# Side-chain replacements in a minibinder against BL0935

The starting design is a 66-residue minibinder that lays its second and third helices against BL0935, a UPF0102 protein from Bifidobacterium longum.

Target sequence: MGDRNLTPKQFGALGEQYAAAWLEEHGWTTLSRNWHTRYGELDIVMLNPEYTVVFVEVKSRRSMHYGYPQEAITPAKQHNLRKAACDWLLDRRNRVPHSAVRFDVVTIVLRVGRPLVHHIENAF

Starting binder: NPIVAKYFAKMMASPEEDMRDIYIQGLKALFESDDLNDQRIGDFMIRNVGPLLDIIIRIKRIADGQ

Predicted starting complex, target first:
């Protein structure tokens, strides 16, 4: 079926799906997706091969744009994401062996052909 | 730091199996603080949860007579 005129929500969801699959191909395990808290939503929570729980914020774009700084996570959002991560970690359903916690950003550029992935570790 | 001291005392008064959750509750309190130094301490502690919690557990075992 055609998906030629994706809404911003559909476009964001496609980017998140691609980011999760890309990280899984690199040996990461998906723990949660779109997990809701009173502080906001955690896009993807992953366990990497080094036993780090990684909270991944996904940005979706249609083209490479040189305005990378406007893609940065604001201090206010970083603050809320840290609190959301604590709520995620405190939920007993999310208990998993891990030695560290990290916050990453993944930008997906959806284009003709294979999407580009830009992965920033320890983004904040 | 008053928040760290409060939650450290709570950890020392609790069974080992509860200490991780108390540690993370302390992180939330640090992130909810208006003091940027508290927030920076929280950021350090969440990034290093494994090693720091291991140290605190070791301290508790010594205090409890091993």
């Amino acid at each position: 079926m055609g998906d030629r005129n994706l809404t911003p929500k559909q476009f964001g969801a496609l980017g998140e799906q691609y980011a999760a699959a890309w990280l899984e191909e690199h040996g990461w395990t998906t723990l949660s997706r779109n997990w809701h808290t009173r502080y906001g939503e955690l896009d993807i929570v992953m366990l990497n091969p080094e036993y780090t729980v990684v909270f991944v914020e996904v940005k979706s774009r249609r083209s490479m744009h040189y305005g990378y700084p406007q893609e940065a996570i604001t201090p206010a959002k970083q603050h809320n994401l840290r609190k959301a991560a604590c709520d995620w970690l405190l939920d007993r359903r999310n208990r998993v062996p891990h030695s560290a916690v990290r916050f990453d950003v993944v930008t997906i550029v959806l284009r003709v052909g294979r999407p580009l992935v830009h992965h920033i570790e320890n983004a904040f | 730091n008053p928040i760290v001291a409060k939650y450290f005392a709570k950890m020392m008064a609790s069974p080992e199996e509860d200490m991780r959750d108390i540690y993370i509750q302390g992180l939330k309190a640090l992130f909810e603080s208006d003091d940027l130094n508290d927030q920076r301490i929280g950021d350090f502690m969440i990034r290093n949860v494994g090693p720091l919690l291991d140290i605190i557990i070791r301290i508790k075992r010594i205090a409890d007579g091993q």

Binder helix 2 follows a target helix, with I24 against target C86, L89 and L90, and F31 against target R82, K83 and C86. Binder D21 and K28 form salt bridges with target R95 and D87, respectively. On binder helix 3, I46 rests on the target's strand residues V101 and F103, and D43 pairs with target R82.

All structures and effects described here are predicted, and none comes from measurement. Each candidate makes one or more replacements in the running best, initially the starting design, and is compared with it.

## Helix 2 and the surface around target L90

I24M is predicted to make a far looser binder than the running best. Methionine still meets target L89 and L90 but loses isoleucine's contact with C86. Both side chains are hydrophobic, so shape probably matters here: the longer, unbranched chain seems to fill the site less well.

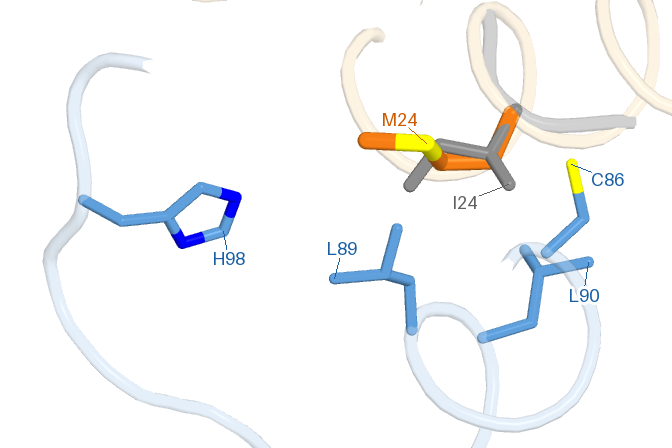
I24M beside target C86, L89, L90 and H98, with the old side chain gray, the new one orange and target residues blue. Only one of the repeated predictions is pictured each time, with dashes for its possible hydrogen bonds; only those that persist from model to model count as bonds in the text.

If I24V is made, the binder is expected to bind about equally well. Valine is a carbon shorter but shares isoleucine's branch near the backbone, and it still reaches target C86, L89 and L90. That shared shape may be what the site needs. The running best keeps I24.

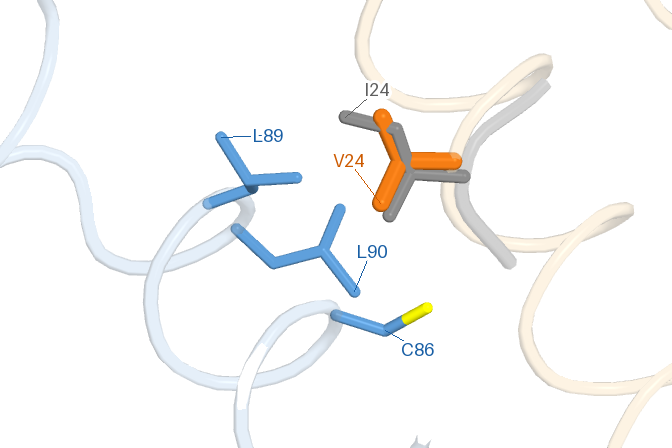
I24V with target C86, L89 and L90.

E17D is computed to be a roughly neutral change. Neither acidic side chain makes lasting contact with the target from this point on helix 2, so length probably matters little. E17 stays.

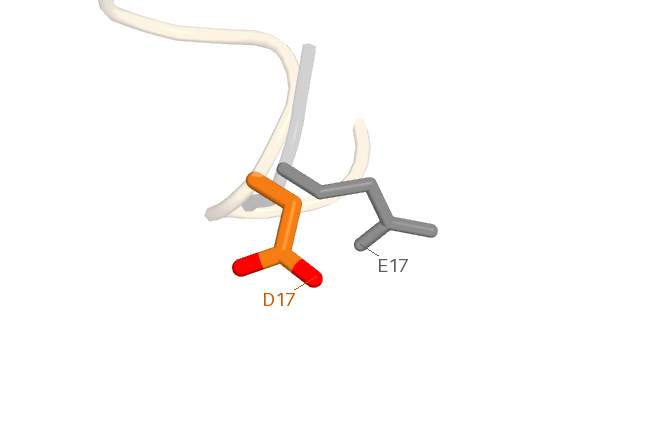
E17D, with no target residue near enough to be drawn.

The candidate D21A/K28A/Q39L shows a predicted loss of affinity and is set aside. The alanines give up the salt bridges to target R95 and D87 and only graze L90 and C86, while binder L39 lies against target H79 as glutamine does. Target K83 gains a salt bridge with binder E32 but loses its packing with binder F31. The missing charge pairs are a plausible cause, though no replacement is tested alone.

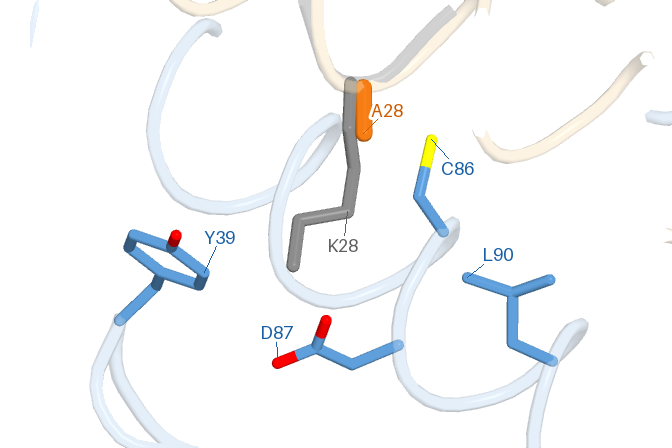
K28A with target Y39, C86, D87 and L90.

With R20D, predicted affinity decreases, so R20 stays. An acid might seem suited to the nearby target R95, but aspartate holds no stable contact. Arginine's hydrogen bonds to target H98 and the L89 backbone disappear, and binder D21 no longer rests on target L90. Reach appears to count for more than charge here.

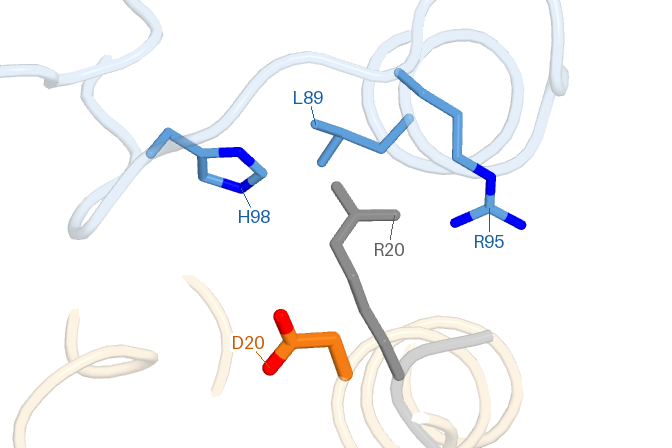
R20D with target L89, R95 and H98.

## Between the target's helix and strands

If L27E/F31E/I46W is introduced, binding is expected to weaken greatly, and the candidate is dropped. The binder cannot be placed reliably on the target, so its new contacts are unknown. Acids replace hydrophobic side chains near target C86, and a bulky ring replaces the isoleucine on target V101 and F103. Buried charge, crowding or both could be responsible.

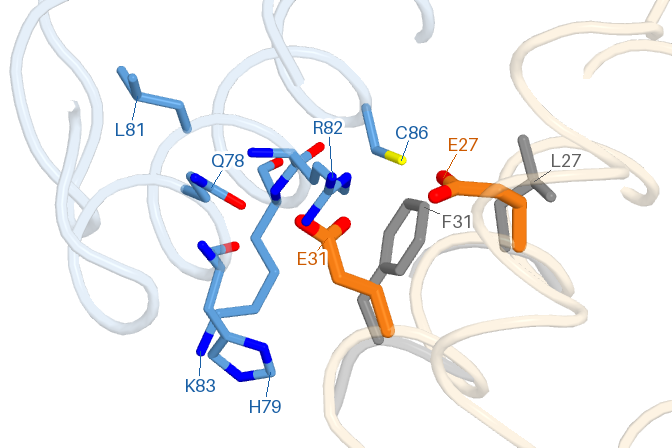
F31E and L27E, laid onto the earlier design's pose, with target H79, R82, K83 and C86 among the residues drawn.

I46L yields a tighter binder in the prediction and becomes the running best. Leucine sits on target V101 and F103, just as isoleucine does, so the contact partners do not explain the gain. Moving the branch one carbon outward may improve the fit, and leucine also generally favors helices.

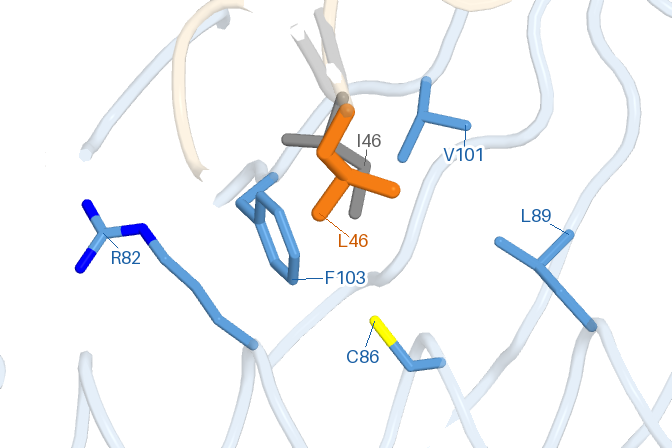
I46L with target R82, C86, L89, V101 and F103.

If L46F is made, the binder is predicted to bind worse. The ring keeps target V101 and F103 and extends to F55 and A85, while binder V49 picks up target V101. Touching more of the target need not mean fitting it better, and the ring may be too large or rigid for this site. L46 stays.

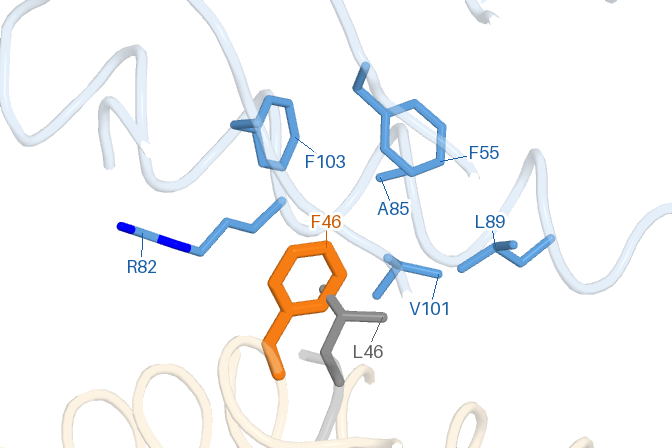
L46F with target F55, R82, A85, L89, V101 and F103.

L46Y/R47M is modelled as a far worse binder and is not kept. Tyrosine lies against target R82, V101 and F103. Methionine loses the hydrogen bonds that R47 makes in the running best to the backbone of target V101 and F124. Binder G50 also loses its backbone bond to target S99, and binder D43 its packing against target R82. A large ring at 46 may disturb helix 3, but the two replacements cannot be separated.

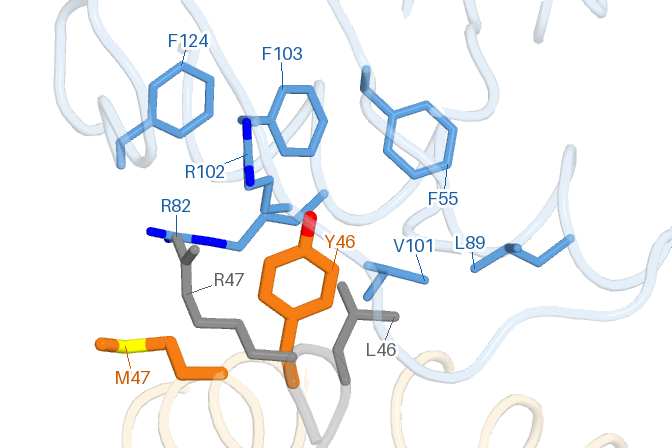
L46Y/R47M with nearby target residues, including R82, V101, F103 and F124.

## Along the target helix from H79 to L90

The candidate F31L is about level with the running best in predicted affinity and is not adopted. Leucine keeps the backbone hydrogen bond to target H79 and the packing against R82 and K83, while trading contact with C86 for H79. Binder K28 gains packing with target Y39, and binder L46 with target R82. An aromatic ring seems dispensable at 31.

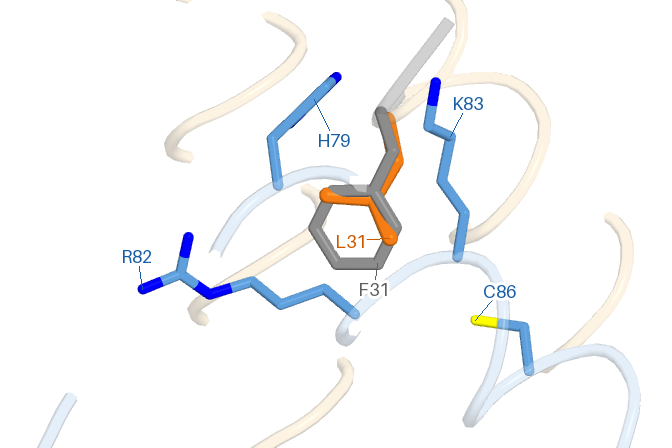
F31L with target H79, R82, K83 and C86.

With I24W, computed affinity falls sharply, and I24 is retained. Tryptophan touches target L89, L90 and H98 but leaves C86, and binder D21 loses its packing against target L90. Methionine also loses target C86, whereas valine keeps it, which suggests that position 24 needs a compact, branched side chain seated there.

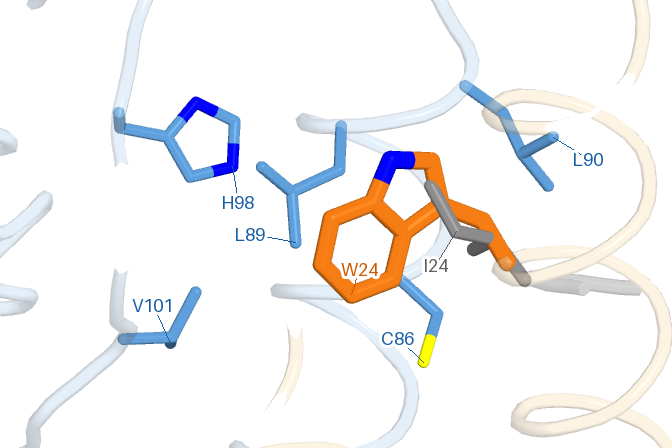
I24W with target C86, L89, L90, H98 and V101.

If D21Y/F31E/D43E is introduced, modelled binding becomes much weaker, and the running best stands. No dependable arrangement of the complex emerges. The replacements remove the acid paired with target R95, lengthen the one paired with target R82 and put a charge at a packing position. F31E is common to both candidates that cannot be placed, which makes it a suspect without isolating it.

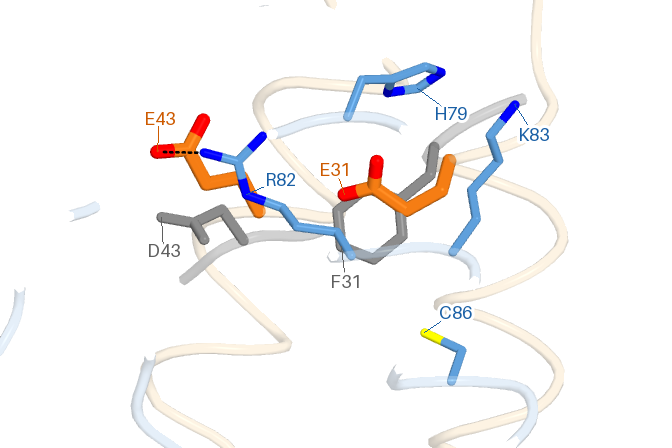
F31E and D43E, laid onto the earlier design's pose, with target H79, R82, K83 and C86.

F31D is predicted to make the binder far looser and is discarded. Aspartate hydrogen-bonds to target H79 but gives up the packing against R82, K83 and C86, and binder Q39 comes away from target H79. Although target R82 and K83 are positively charged, their long carbon chains apparently call for a hydrophobic partner at this spot.

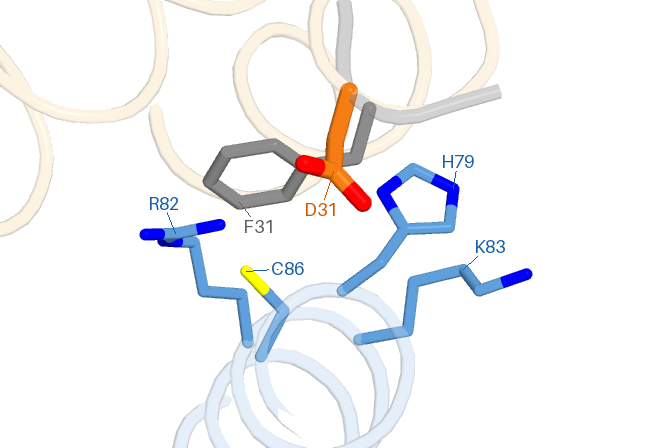
F31D with target H79, R82, K83 and C86.

If L27V/F31L is made, the binder is expected to bind better, and this candidate becomes the running best. Valine maintains the contact with target C86, and binder L31 again shifts its packing toward target H79. Binder L46 now reaches target C86, and binder K28 meets target Y39. Since F31L alone is about neutral, the gain seems to need L27V, either by itself or because the two smaller side chains fit well together.

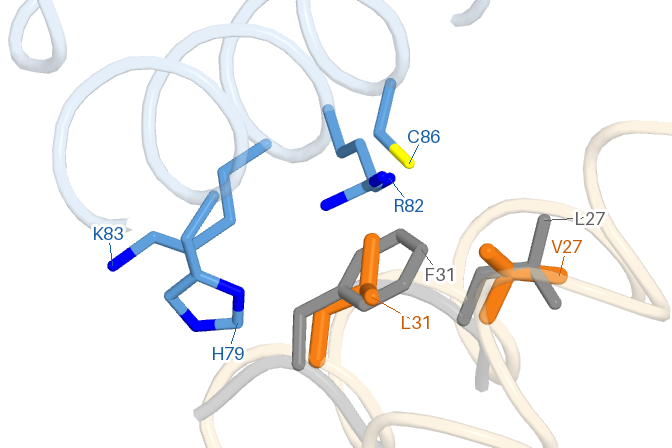
L27V/F31L with target H79, R82, K83 and C86.

## The target's loops and the interface rim

R20F/Q39H/R47Y is computed to be a better binder and is carried forward as the running best. F20 lies against target L89, R95 and H98, giving up a hydrogen bond but removing a positive charge beside R95. H39 keeps the contact with target H79.

Y47 likewise removes a positive charge beside target R82 and hydrogen-bonds to that residue instead. It rests against target R82, F103 and F124, and bonds to the F124 backbone as arginine does, though the backbone bond to target V101 goes. Binder K28, L46 and V49 lose their packing with target Y39, C86 and A100, respectively. Exchanging repulsion for aromatic packing may help, but the gain belongs to the set as a whole.

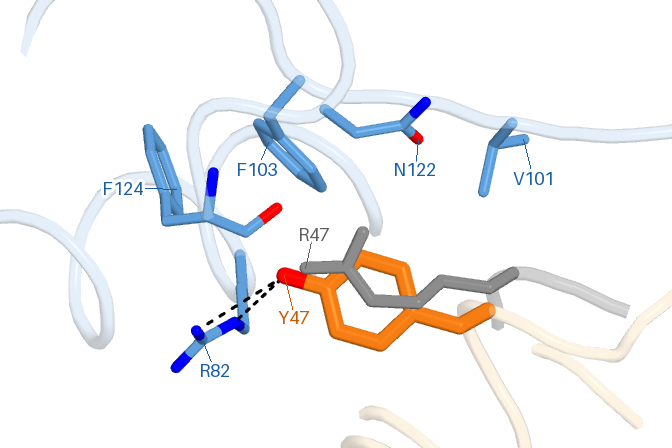
R47Y with target R82, V101, F103, N122 and F124.

The reversal F20R leaves predicted affinity about the same, so F20 stays. Arginine hydrogen-bonds to target H98 and the L89 backbone and leans on H98, while binder D21 loses a salt bridge with target R92. Phenylalanine is thus unlikely to explain the preceding gain alone. Both large side chains reach this rim, as aspartate does not.

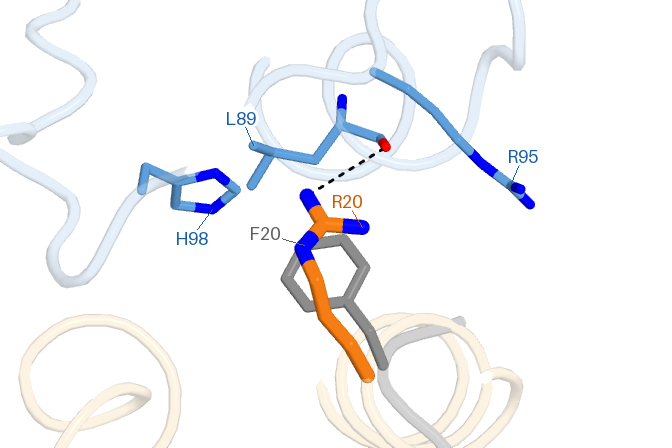
F20R with target L89, R95 and H98.

With M19H/V27I/R40K, affinity is expected to hold roughly steady, and the running best is unchanged. Binder positions 19 and 40 make no persistent target contact before or after. Isoleucine at 27 meets target C86 as valine does, and binder V49 regains target A100. The only replacement at the interface is conservative, which may explain the tolerance.

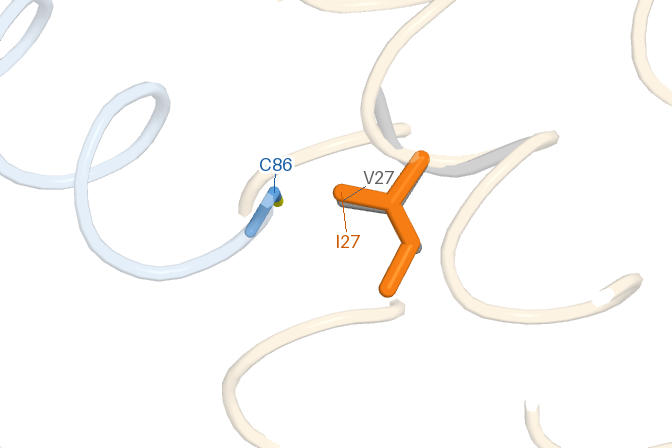
V27I with target C86.

If P15D/Y47R is introduced, predicted binding stays about the same, and the pair is not adopted. Binder position 15 lies in a loop and engages the target in neither form. Arginine at 47 gives up the ring's packing and again brings a like charge near target R82, but the residue bonds to the backbone of target V101 and F124. Binder K28, L46 and G50 recover contacts with target Y39, C86 and S99, respectively, which may compensate. Neither aromatic replacement appears essential on its own, and Q39H remains untested in isolation.

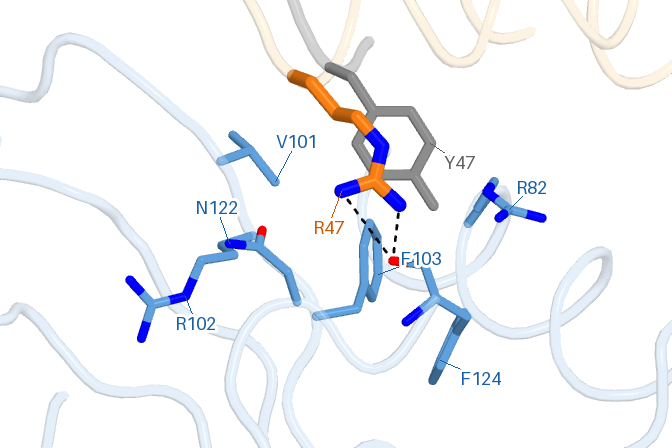
Y47R with target R82, V101, R102, F103, N122 and F124.

## The interface as a whole

The best design overall carries R20F/L27V/F31L/Q39H/I46L/R47Y. It is predicted to bind far better than the starting design, and its interface is modelled with confidence.

Final binder: NPIVAKYFAKMMASPEEDMFDIYIQGVKALLESDDLNDHRIGDFMLYNVGPLLDIIIRIKRIADGQ

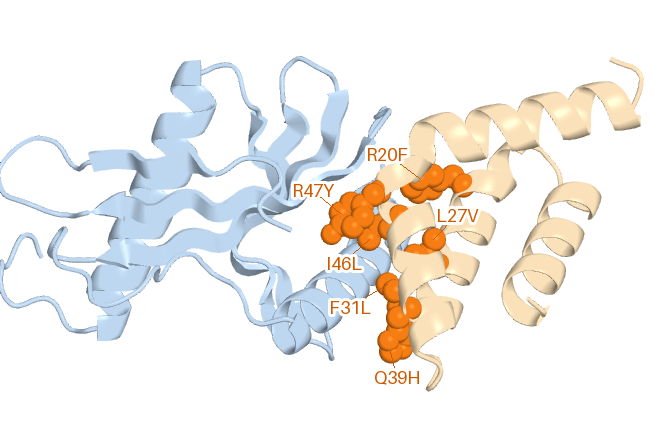
The final complex, with the target pale blue, the binder pale orange and the side chains that differ from the start as orange spheres.

The predictions favor a core of modestly sized hydrophobic side chains. Binder position 24 suits isoleucine or valine against target C86, L89 and L90, and position 46 suits leucine against target V101 and F103. Position 31 accepts phenylalanine or leucine along target R82 and K83, and the best designs pair leucine there with valine or isoleucine at 27.

Around this core, the favored designs keep binder D21, K28 and D43 paired with target R95, D87 and R82, respectively, and place H39 against target H79. The rim is more permissive, accepting phenylalanine or arginine at binder position 20 and tyrosine or arginine at 47. The predictions argue against an acid at 20 or 31, methionine or tryptophan at 24 and aromatic bulk at 46, and, less conclusively, against trimming the salt-bridging side chains at 21 and 28 to alanine.